# Shaping a minibinder for a Paraburkholderia GTP-binding protein

The target is a GTP-binding protein from Paraburkholderia, possibly just one domain of it. The site is a helical surface combining nonpolar patches with polar and acidic side chains. All structures here are modeled, so read every effect on binding as a prediction rather than a measurement.

Target sequence: MRASSKLLMGGATASRVAHPDIDSFCLTYSQALPMQAFETALTVLLGYHGERIPRVKGIGNFIGESRPVVFHGVQQLLHEPLRLEAWPDDDHTTRLVFIVQGLARSVIEETITHFLREAGVEATASC

Starting minibinder, 64 residues: RSEEEFEEIFKEKYDRQFEREYREYLESGGEEDPEVVYERLKRKRDRMSEQSKREVKRFFEKHQ

Folding the sequences together gives this model.
């Protein structure tokens, strides 16, 4: 029989149980993006949809910036972007992972497209 | 969040960016007149803040 010391030493694994209507999906963009417009889009998405977008995380390729930019949003707040020293490989696509609750992927795509278009950029996400 | 709340969020964001950029300039030992740099960064902050206000307004017009 295993000793109970594993419980006392914090050996218990915290497994996250998925909520019934939680989904995740990935969006990618092949072209460099206008950073201000992109940050604006994410800020509006997180704040407007509230609890329906509990998390977003990604790495971005932005016009005028040679370094990758890491960003993440949690609970309606987009955290300050972090510039990495270098790209980890030669795949310089912008990649986003959204965790959503009761919100269609198309709503997020259309919102991002709107803000990019306001900045003069036509970019379509793929996954 | 409301349109007004977003406008406040973006104004605060660009105010902080302006303060950070000016502080970094002062720490860099640059040779430009600090008053010239200050005014340049302030105008940049004002332009970015106004742009975000217009973008948010258009977003709410489309979704409201």
């Amino acid at each position: 029989m295993r000793a109970s010391s594993k419980l006392l030493m914090g050996g218990a694994t915290a497994s996250r149980v998925a909520h019934p209507d939680i989904d995740s999906f990935c969006l990618t963009y092949s072209q460099a993006l206008p950073m201000q417009a992109f940050e604006t889009a994410l800020t509006v998405l997180l704040g407007y949809h509230g609890e329906r977008i509990p998390r977003v995380k990604g790495i971005g390729n932005f016009i005028g910036e040679s370094r990758p930019v890491v960003f993440h949003g949690v609970q309606q707040l987009l955290h300050e972007p972090l510039r990495l020293e270098a790209w980890p490989d030669d795949d310089h696509t912008t990649r986003l992972v959204f965790i959503v609750q009761g919100l269609a992927r198309s709503v997020i795509e259309e919102t991002i497209t709107h803000f990019l278009r306001e900045a003069g950029v036509e970019a379509t996400a793929s996954c | 969040r409301s349109e007004e709340e977003f406008e406040e969020i973006f104004k605060e964001k660009y105010d902080r960016q302006f303060e950070r950029e000016y502080r970094e300039y002062l720490e860099s030992g640059g040779e430009e007149d600090p008053e010239v740099v200050y005014e340049r960064l302030k105008r940049k902050r004002d332009r970015m803040s106004e742009q975000s206000k217009r973008e948010v307004k258009r977003f709410f017009e489309k979704h409201q």

In the binder's first helix, Phe6 and Phe10 together cover target Thr40, Thr43, Val44, Gly47 and Tyr48, while Lys13 and Tyr14 reach target Glu39 and Gln36. Its second helix meets target Gln36, Val44, Tyr48, Thr111, Phe115 and Glu118.

Every substitution is in the binder. Each candidate is built from and compared with the parent sequence, the best design up to that point.

## Ile9Gln/Phe10Ala/Phe60Asp

Problem: What happens when three nonpolar side chains become smaller or more polar?

Solution: The candidate is expected to be a far weaker binder, and the parent stays. Ile9 only grazes target Thr43, but Phe10 covers target Thr40, Thr43 and Val44, and Phe60 rests on target Tyr48. No reliable pose emerges afterward. Lost nonpolar packing is a likely cause, though the three effects cannot be separated.

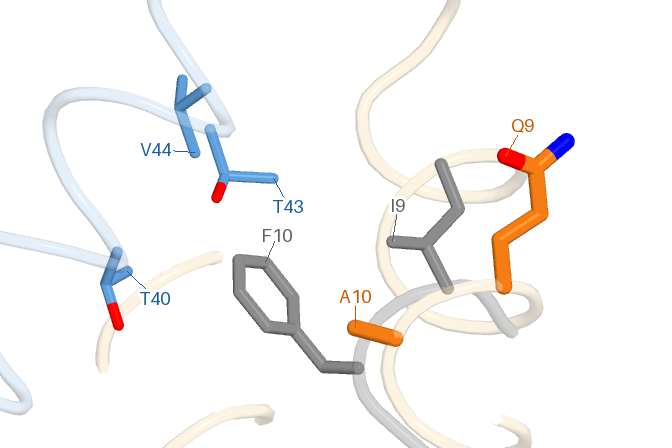
Phe10Ala and Ile9Gln are overlaid on the parent's pose near target Thr40, Thr43 and Val44, with old side chains gray, new ones orange and target residues blue. Throughout, dashed lines are the polar contacts of just the one model drawn; some don't hold up in repeat predictions, and the text doesn't count them.

## Tyr14Gln/Arg20Ile/Phe60Trp

Problem: How do these changes across both helices affect the design?

Solution: A much weaker binder is expected, with no dependable placement on the target. In the parent, which is kept, Tyr14 packs against and hydrogen-bonds to target Gln36, Arg20 brushes target Glu80, and Phe60 meets target Tyr48. This candidate alone cannot show which substitution matters.

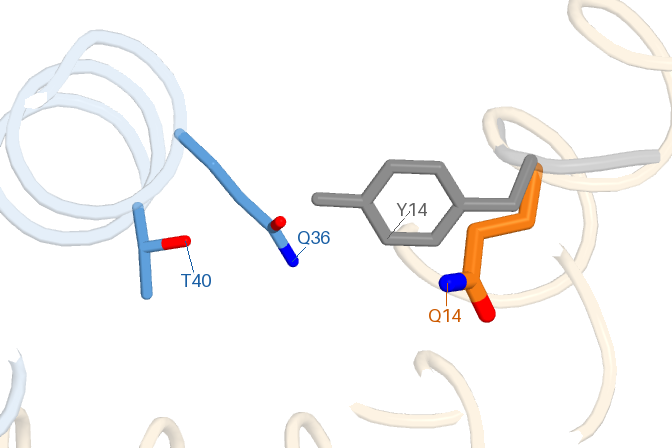
Tyr14Gln is overlaid on the parent's pose beside target Gln36 and Thr40.

## Phe6Gln

Problem: Can an amide stand in for the ring at position 6?

Solution: Phe6Gln is expected to be a far weaker binder and is dropped. Phe6 lies across target Thr43, Val44, Gly47 and Tyr48, whereas the glutamine version has no convincing pose. Glycine's lack of a side chain leaves room for a flat ring, which a flexible polar group probably replaces poorly.

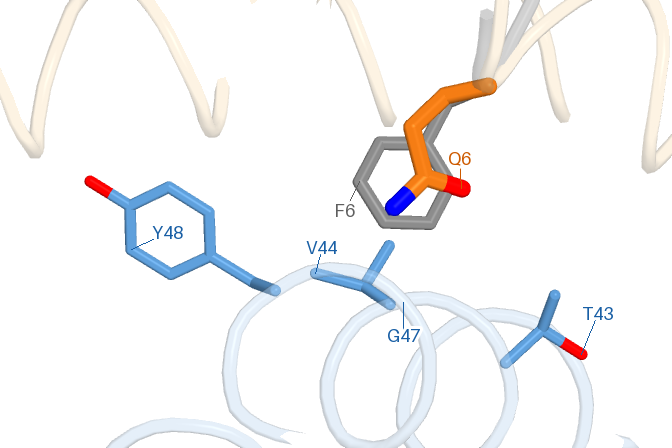
Phe6Gln is shown with target Thr43, Val44, Gly47 and Tyr48.

## Phe10Tyr

Problem: What does one added hydroxyl do at position 10?

Solution: It yields what is expected to be a much weaker binder, so Phe10 remains. The parent's ring sits on target Thr40, Thr43 and Val44, but with tyrosine the complex cannot be modeled confidently. The hydroxyl may crowd this patch or be buried without a partner.

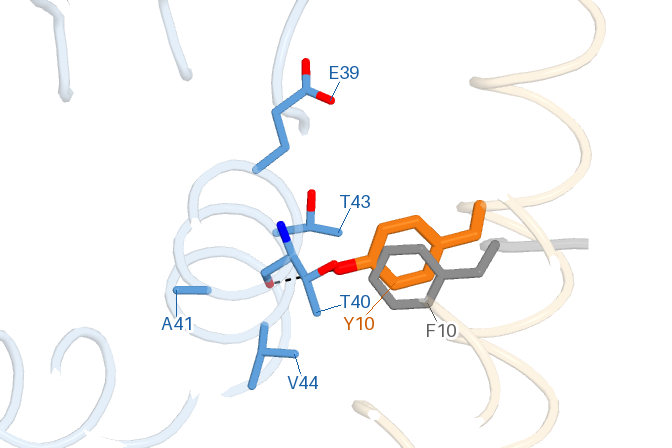
Phe10Tyr appears among target Glu39, Thr40, Ala41, Thr43 and Val44.

## Arg58Gly

Problem: What follows from removing a side chain that forms a salt bridge?

Solution: This candidate is expected to be a stronger binder and becomes the parent sequence. Arg58 packs and pairs with target Glu118, while Gly58 merely skims target His114. Elsewhere, binder Gln51 gains packing on target Gln36, and binder Glu55 gains packing on target Ala37 and a hydrogen bond to target Thr40. Binder Phe10 and Tyr14 lose packing on target Val44 and Gln36, respectively. Shedding the long side chain may let the second helix settle differently.

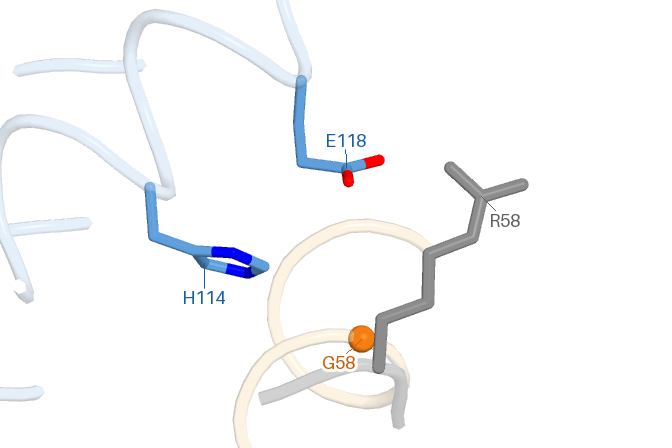
Arg58Gly is shown beside target His114 and Glu118.

## Lys13Met

Problem: Can a neutral side chain of similar length replace lysine?

Solution: Expect a far weaker binder, which leaves the parent in place. Lys13 forms a salt bridge with target Glu39. Methionine cannot, and no trustworthy pose remains, suggesting that this charge pair helps position the first helix.

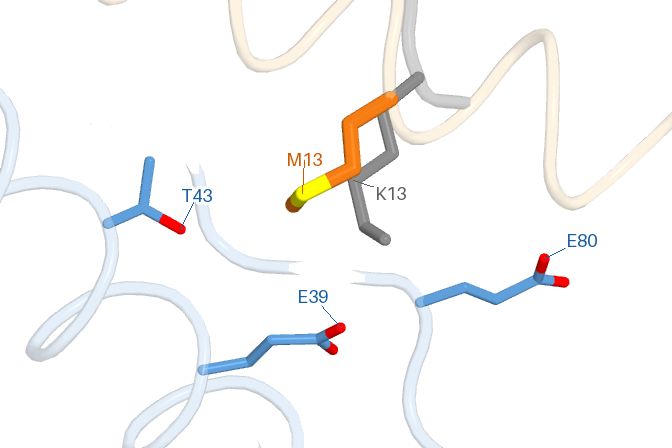
Lys13Met is shown near target Glu39, Thr43 and Glu80.

## His63Gln

Problem: How does glutamine fare near the binder's C-terminus?

Solution: His63Gln is expected to be a stronger binder and is carried forward. Histidine hardly reaches target Tyr48, whereas glutamine packs against it, perhaps helped by its flexibility. Binder Phe10 and Tyr14 regain their packing on target Val44 and Gln36, although binder Glu55 loses its hydrogen bond to target Thr40.

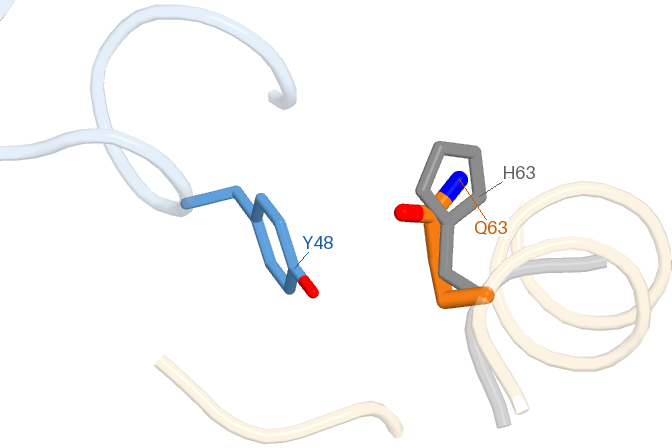
His63Gln is shown next to target Tyr48.

## Phe6Thr

Problem: Does a short, branched side chain suit position 6?

Solution: The expectation is a much weaker binder, so the parent is retained. Phe6 now covers target Val44, Gly47 and Tyr48, and threonine gives no credible pose. Like glutamine, it probably lacks the broad nonpolar face needed here.

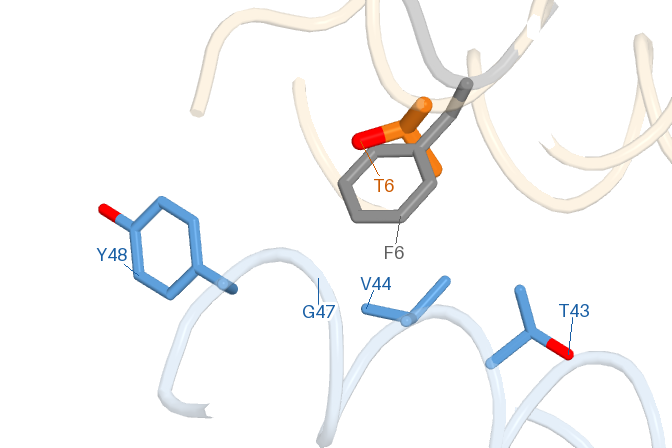
Phe6Thr appears with target Thr43, Val44, Gly47 and Tyr48.

## Phe10Leu

Problem: Is nonpolar character alone enough at position 10?

Solution: The leucine candidate is expected to be a weaker binder and is set aside. Of the three target residues under Phe10, leucine keeps Thr43 and loses Thr40 and Val44. It seems chemically compatible but too small to span the patch.

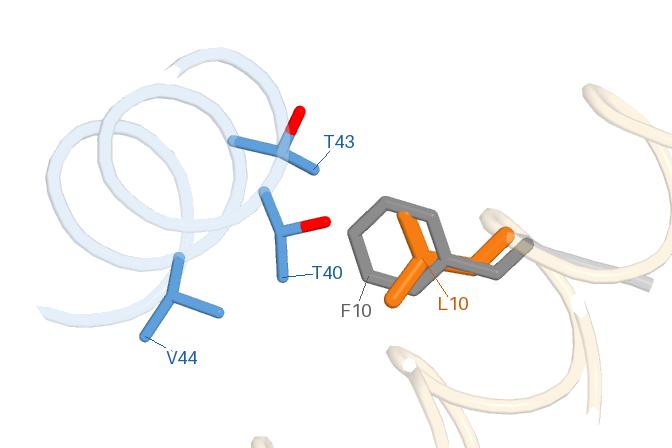
Phe10Leu is shown against target Thr40, Thr43 and Val44.

## Phe6Arg

Problem: What about a long, charged side chain at position 6?

Solution: Here a far weaker binder is expected, and Phe6 stays. The ring's contacts with target Val44, Gly47 and Tyr48 give way to an uncertain pose. Arginine offers bulk, but its charge presumably suits this largely nonpolar patch poorly.

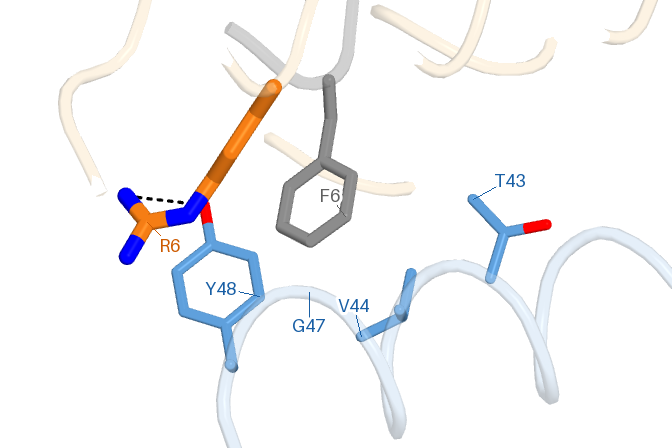
Phe6Arg is shown with target Thr43, Val44, Gly47 and Tyr48.

## Arg1Glu

Problem: What does reversing the first residue's charge do?

Solution: Arg1Glu is expected to be a weaker binder and is not adopted. Both residues pack against target Gly47, but only the arginine version makes a backbone-to-backbone hydrogen bond to it. Glutamate may shift the terminus, though the contacts do not show why.

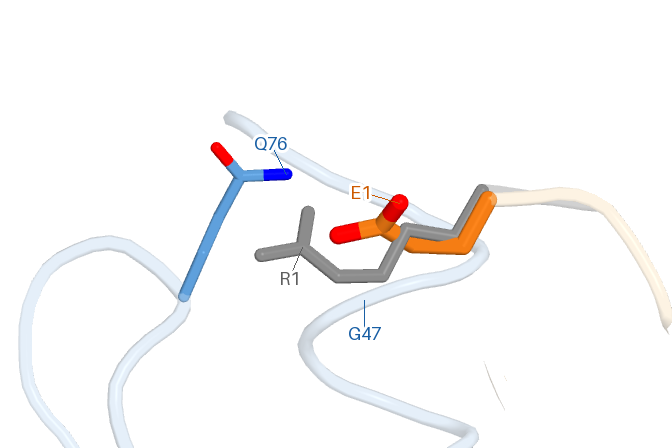
Arg1Glu appears near target Gly47 and Gln76.

## Gln51Val/Phe59Leu/Gln63Ala

Problem: How does the second helix respond to three smaller aliphatic residues?

Solution: A far weaker binder is expected, with no reliable pose, so the parent stands. Gln51 and Gln63 pack on target Gln36 and Tyr48, respectively. Phe59 touches target Val44, Tyr48, Thr111 and Phe115, and also has a backbone hydrogen bond with target His114. Any of the substitutions could contribute.

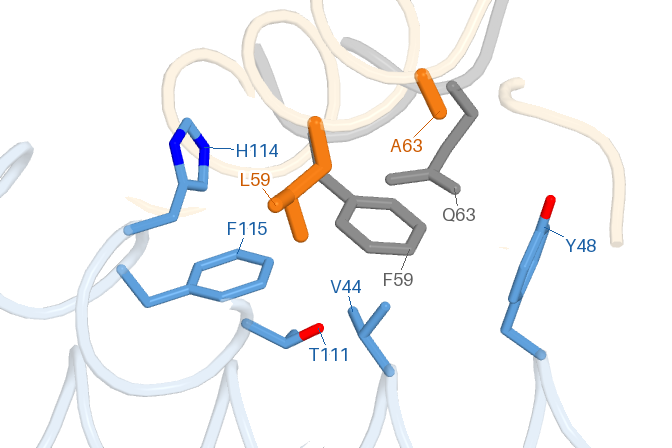
Phe59Leu and Gln63Ala are overlaid on the parent's pose near target Val44, Tyr48, Thr111, His114 and Phe115.

## Phe10His

Problem: Can a different aromatic ring serve at position 10?

Solution: The candidate is expected to be a much weaker binder and is discarded. Phe10's packing on target Thr40, Thr43 and Val44 is replaced by no clear binding mode. Together with tyrosine and leucine, histidine suggests that both ring size and nonpolar character matter.

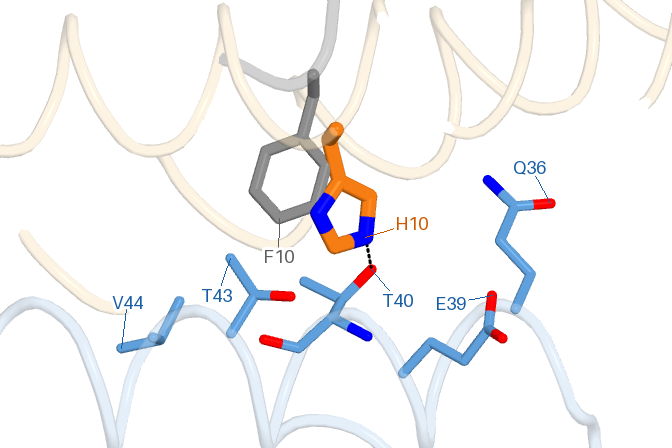
Phe10His is shown among target Gln36, Glu39, Thr40, Thr43 and Val44.

## Gln51Ser

Problem: What happens when position 51 stays polar but gets shorter?

Solution: This is expected to be a weaker binder, so Gln51 remains. Glutamine packs against target Gln36, while serine makes only glancing contact, probably for lack of reach.

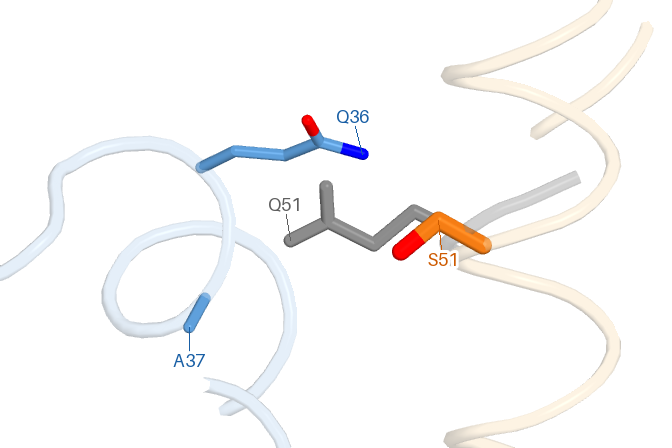
Gln51Ser is shown beside target Gln36 and Ala37.

## Ser52Ala

Problem: How much does the hydroxyl at position 52 matter?

Solution: Ser52Ala is expected to be about as strong a binder as the parent, which is kept. Serine's hydrogen bond to target Gln36 disappears, and alanine only brushes target Gln36 and Thr40. Binder Glu55 gains a hydrogen bond to target Thr40, possibly offsetting the loss.

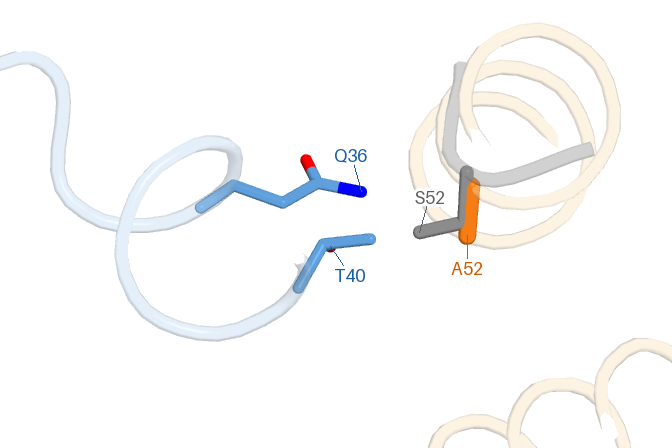
Ser52Ala appears beside target Gln36 and Thr40.

## Glu55Gly

Problem: What does another glycine do in the second helix?

Solution: The result is expected to be a stronger binder and becomes the parent sequence. Glu55 packs on target Phe115, whereas Gly55 makes a backbone hydrogen bond with target His114. Binder Arg54 gains a salt bridge to target Glu118, and binder Lys62 trades packing on target His114 for a hydrogen bond. Glycine usually destabilizes helices, but here it may allow a closer approach while removing a negative charge near the target's Glu118.

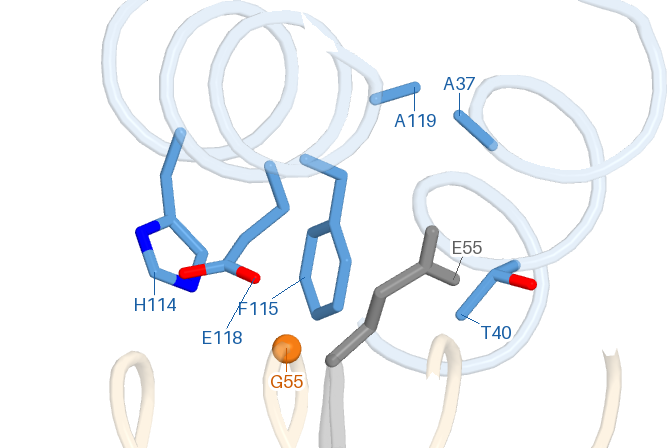
Glu55Gly is shown with target Ala37, Thr40, His114, Phe115, Glu118 and Ala119.

## Arg1Met/Gln51Asn/Lys62Leu

Problem: What comes of removing two positive charges and shortening an amide?

Solution: Together they give what is expected to be a stronger binder, the new parent sequence. Met1 preserves the packing and backbone hydrogen bond with target Gly47. Gln51 by now only grazes target Gln36, Ala37 and Ala119, while Asn51 hydrogen-bonds to Gln36. Leu62 packs on target His114, giving up lysine's hydrogen bond but also its closeness to the like-charged target Arg117. The new bond and reduced repulsion may both help, but no substitution is tested alone.

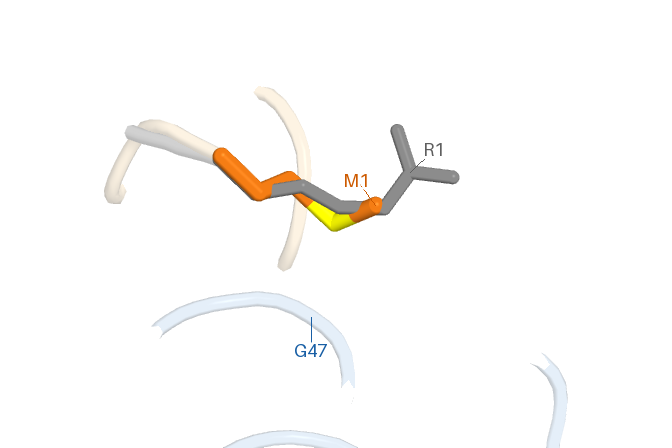
Arg1Met is shown next to target Gly47.

## Phe59Leu

Problem: What does leucine do at position 59 on its own?

Solution: It is expected to make a far weaker binder, so Phe59 stays. The ring bridges target Val44 and Tyr48 on one side and Thr111 and Phe115 on the other, and the leucine candidate has no dependable pose. Leucine probably underfills this space, which could also account for the earlier triple containing it.

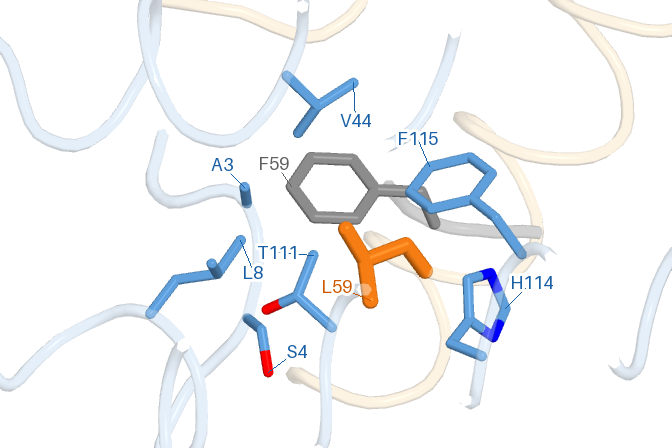
Phe59Leu is shown with nearby target residues, including Val44, Thr111, His114 and Phe115.

## Phe60Trp

Problem: How does a larger ring at position 60 fare by itself?

Solution: A much weaker binder is expected, and the parent is unchanged. Tryptophan packs on target Tyr48 just as phenylalanine does, so the contacts do not explain the drop.

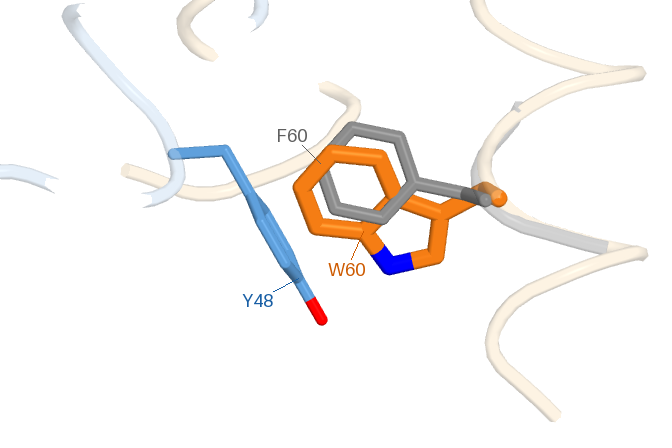
Phe60Trp is shown against target Tyr48.

## The resulting design

The best design carries Arg1Met/Gln51Asn/Glu55Gly/Arg58Gly/Lys62Leu/His63Gln. It is expected to be a far stronger binder than the starting sequence, and its interface is modeled with confidence.

Final sequence: MSEEEFEEIFKEKYDRQFEREYREYLESGGEEDPEVVYERLKRKRDRMSENSKRGVKGFFELQQ

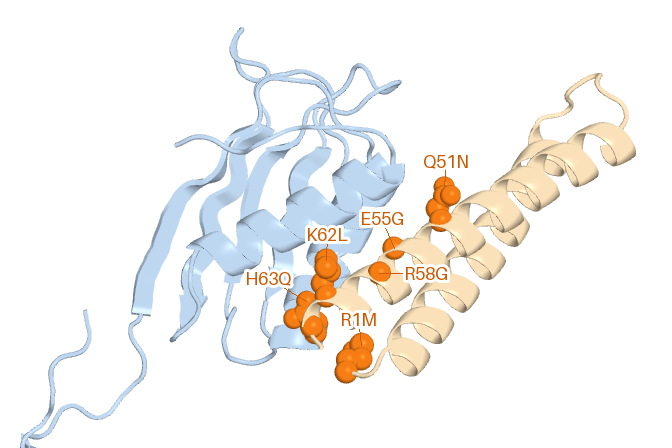
The whole complex shows the target in pale blue and the binder in pale orange, with side chains that differ from the start as orange spheres.

## What this target wants from a binder

The predictions favor phenylalanine at binder positions 6, 10 and 59, covering the target surface around Val44, and at position 60 against target Tyr48. Every replacement tried at these positions, even by another aromatic residue, is in a candidate with weaker predicted binding.

Around this core, they favor Lys13 paired with target Glu39 and Gln63 against target Tyr48. Binder Tyr14, Met48 and Asn51 all hydrogen-bond with target Gln36, though their individual value is not isolated. Glycines at 55 and 58 suit the helix facing target His114, with binder Arg54 reaching target Glu118. Met1, Asn51 and Leu62 are supported as a group.

The models argue against shrinking the core rings or making them polar, enlarging position 60 to tryptophan, removing the charge at 13, and placing glutamate at 1 or serine at 51.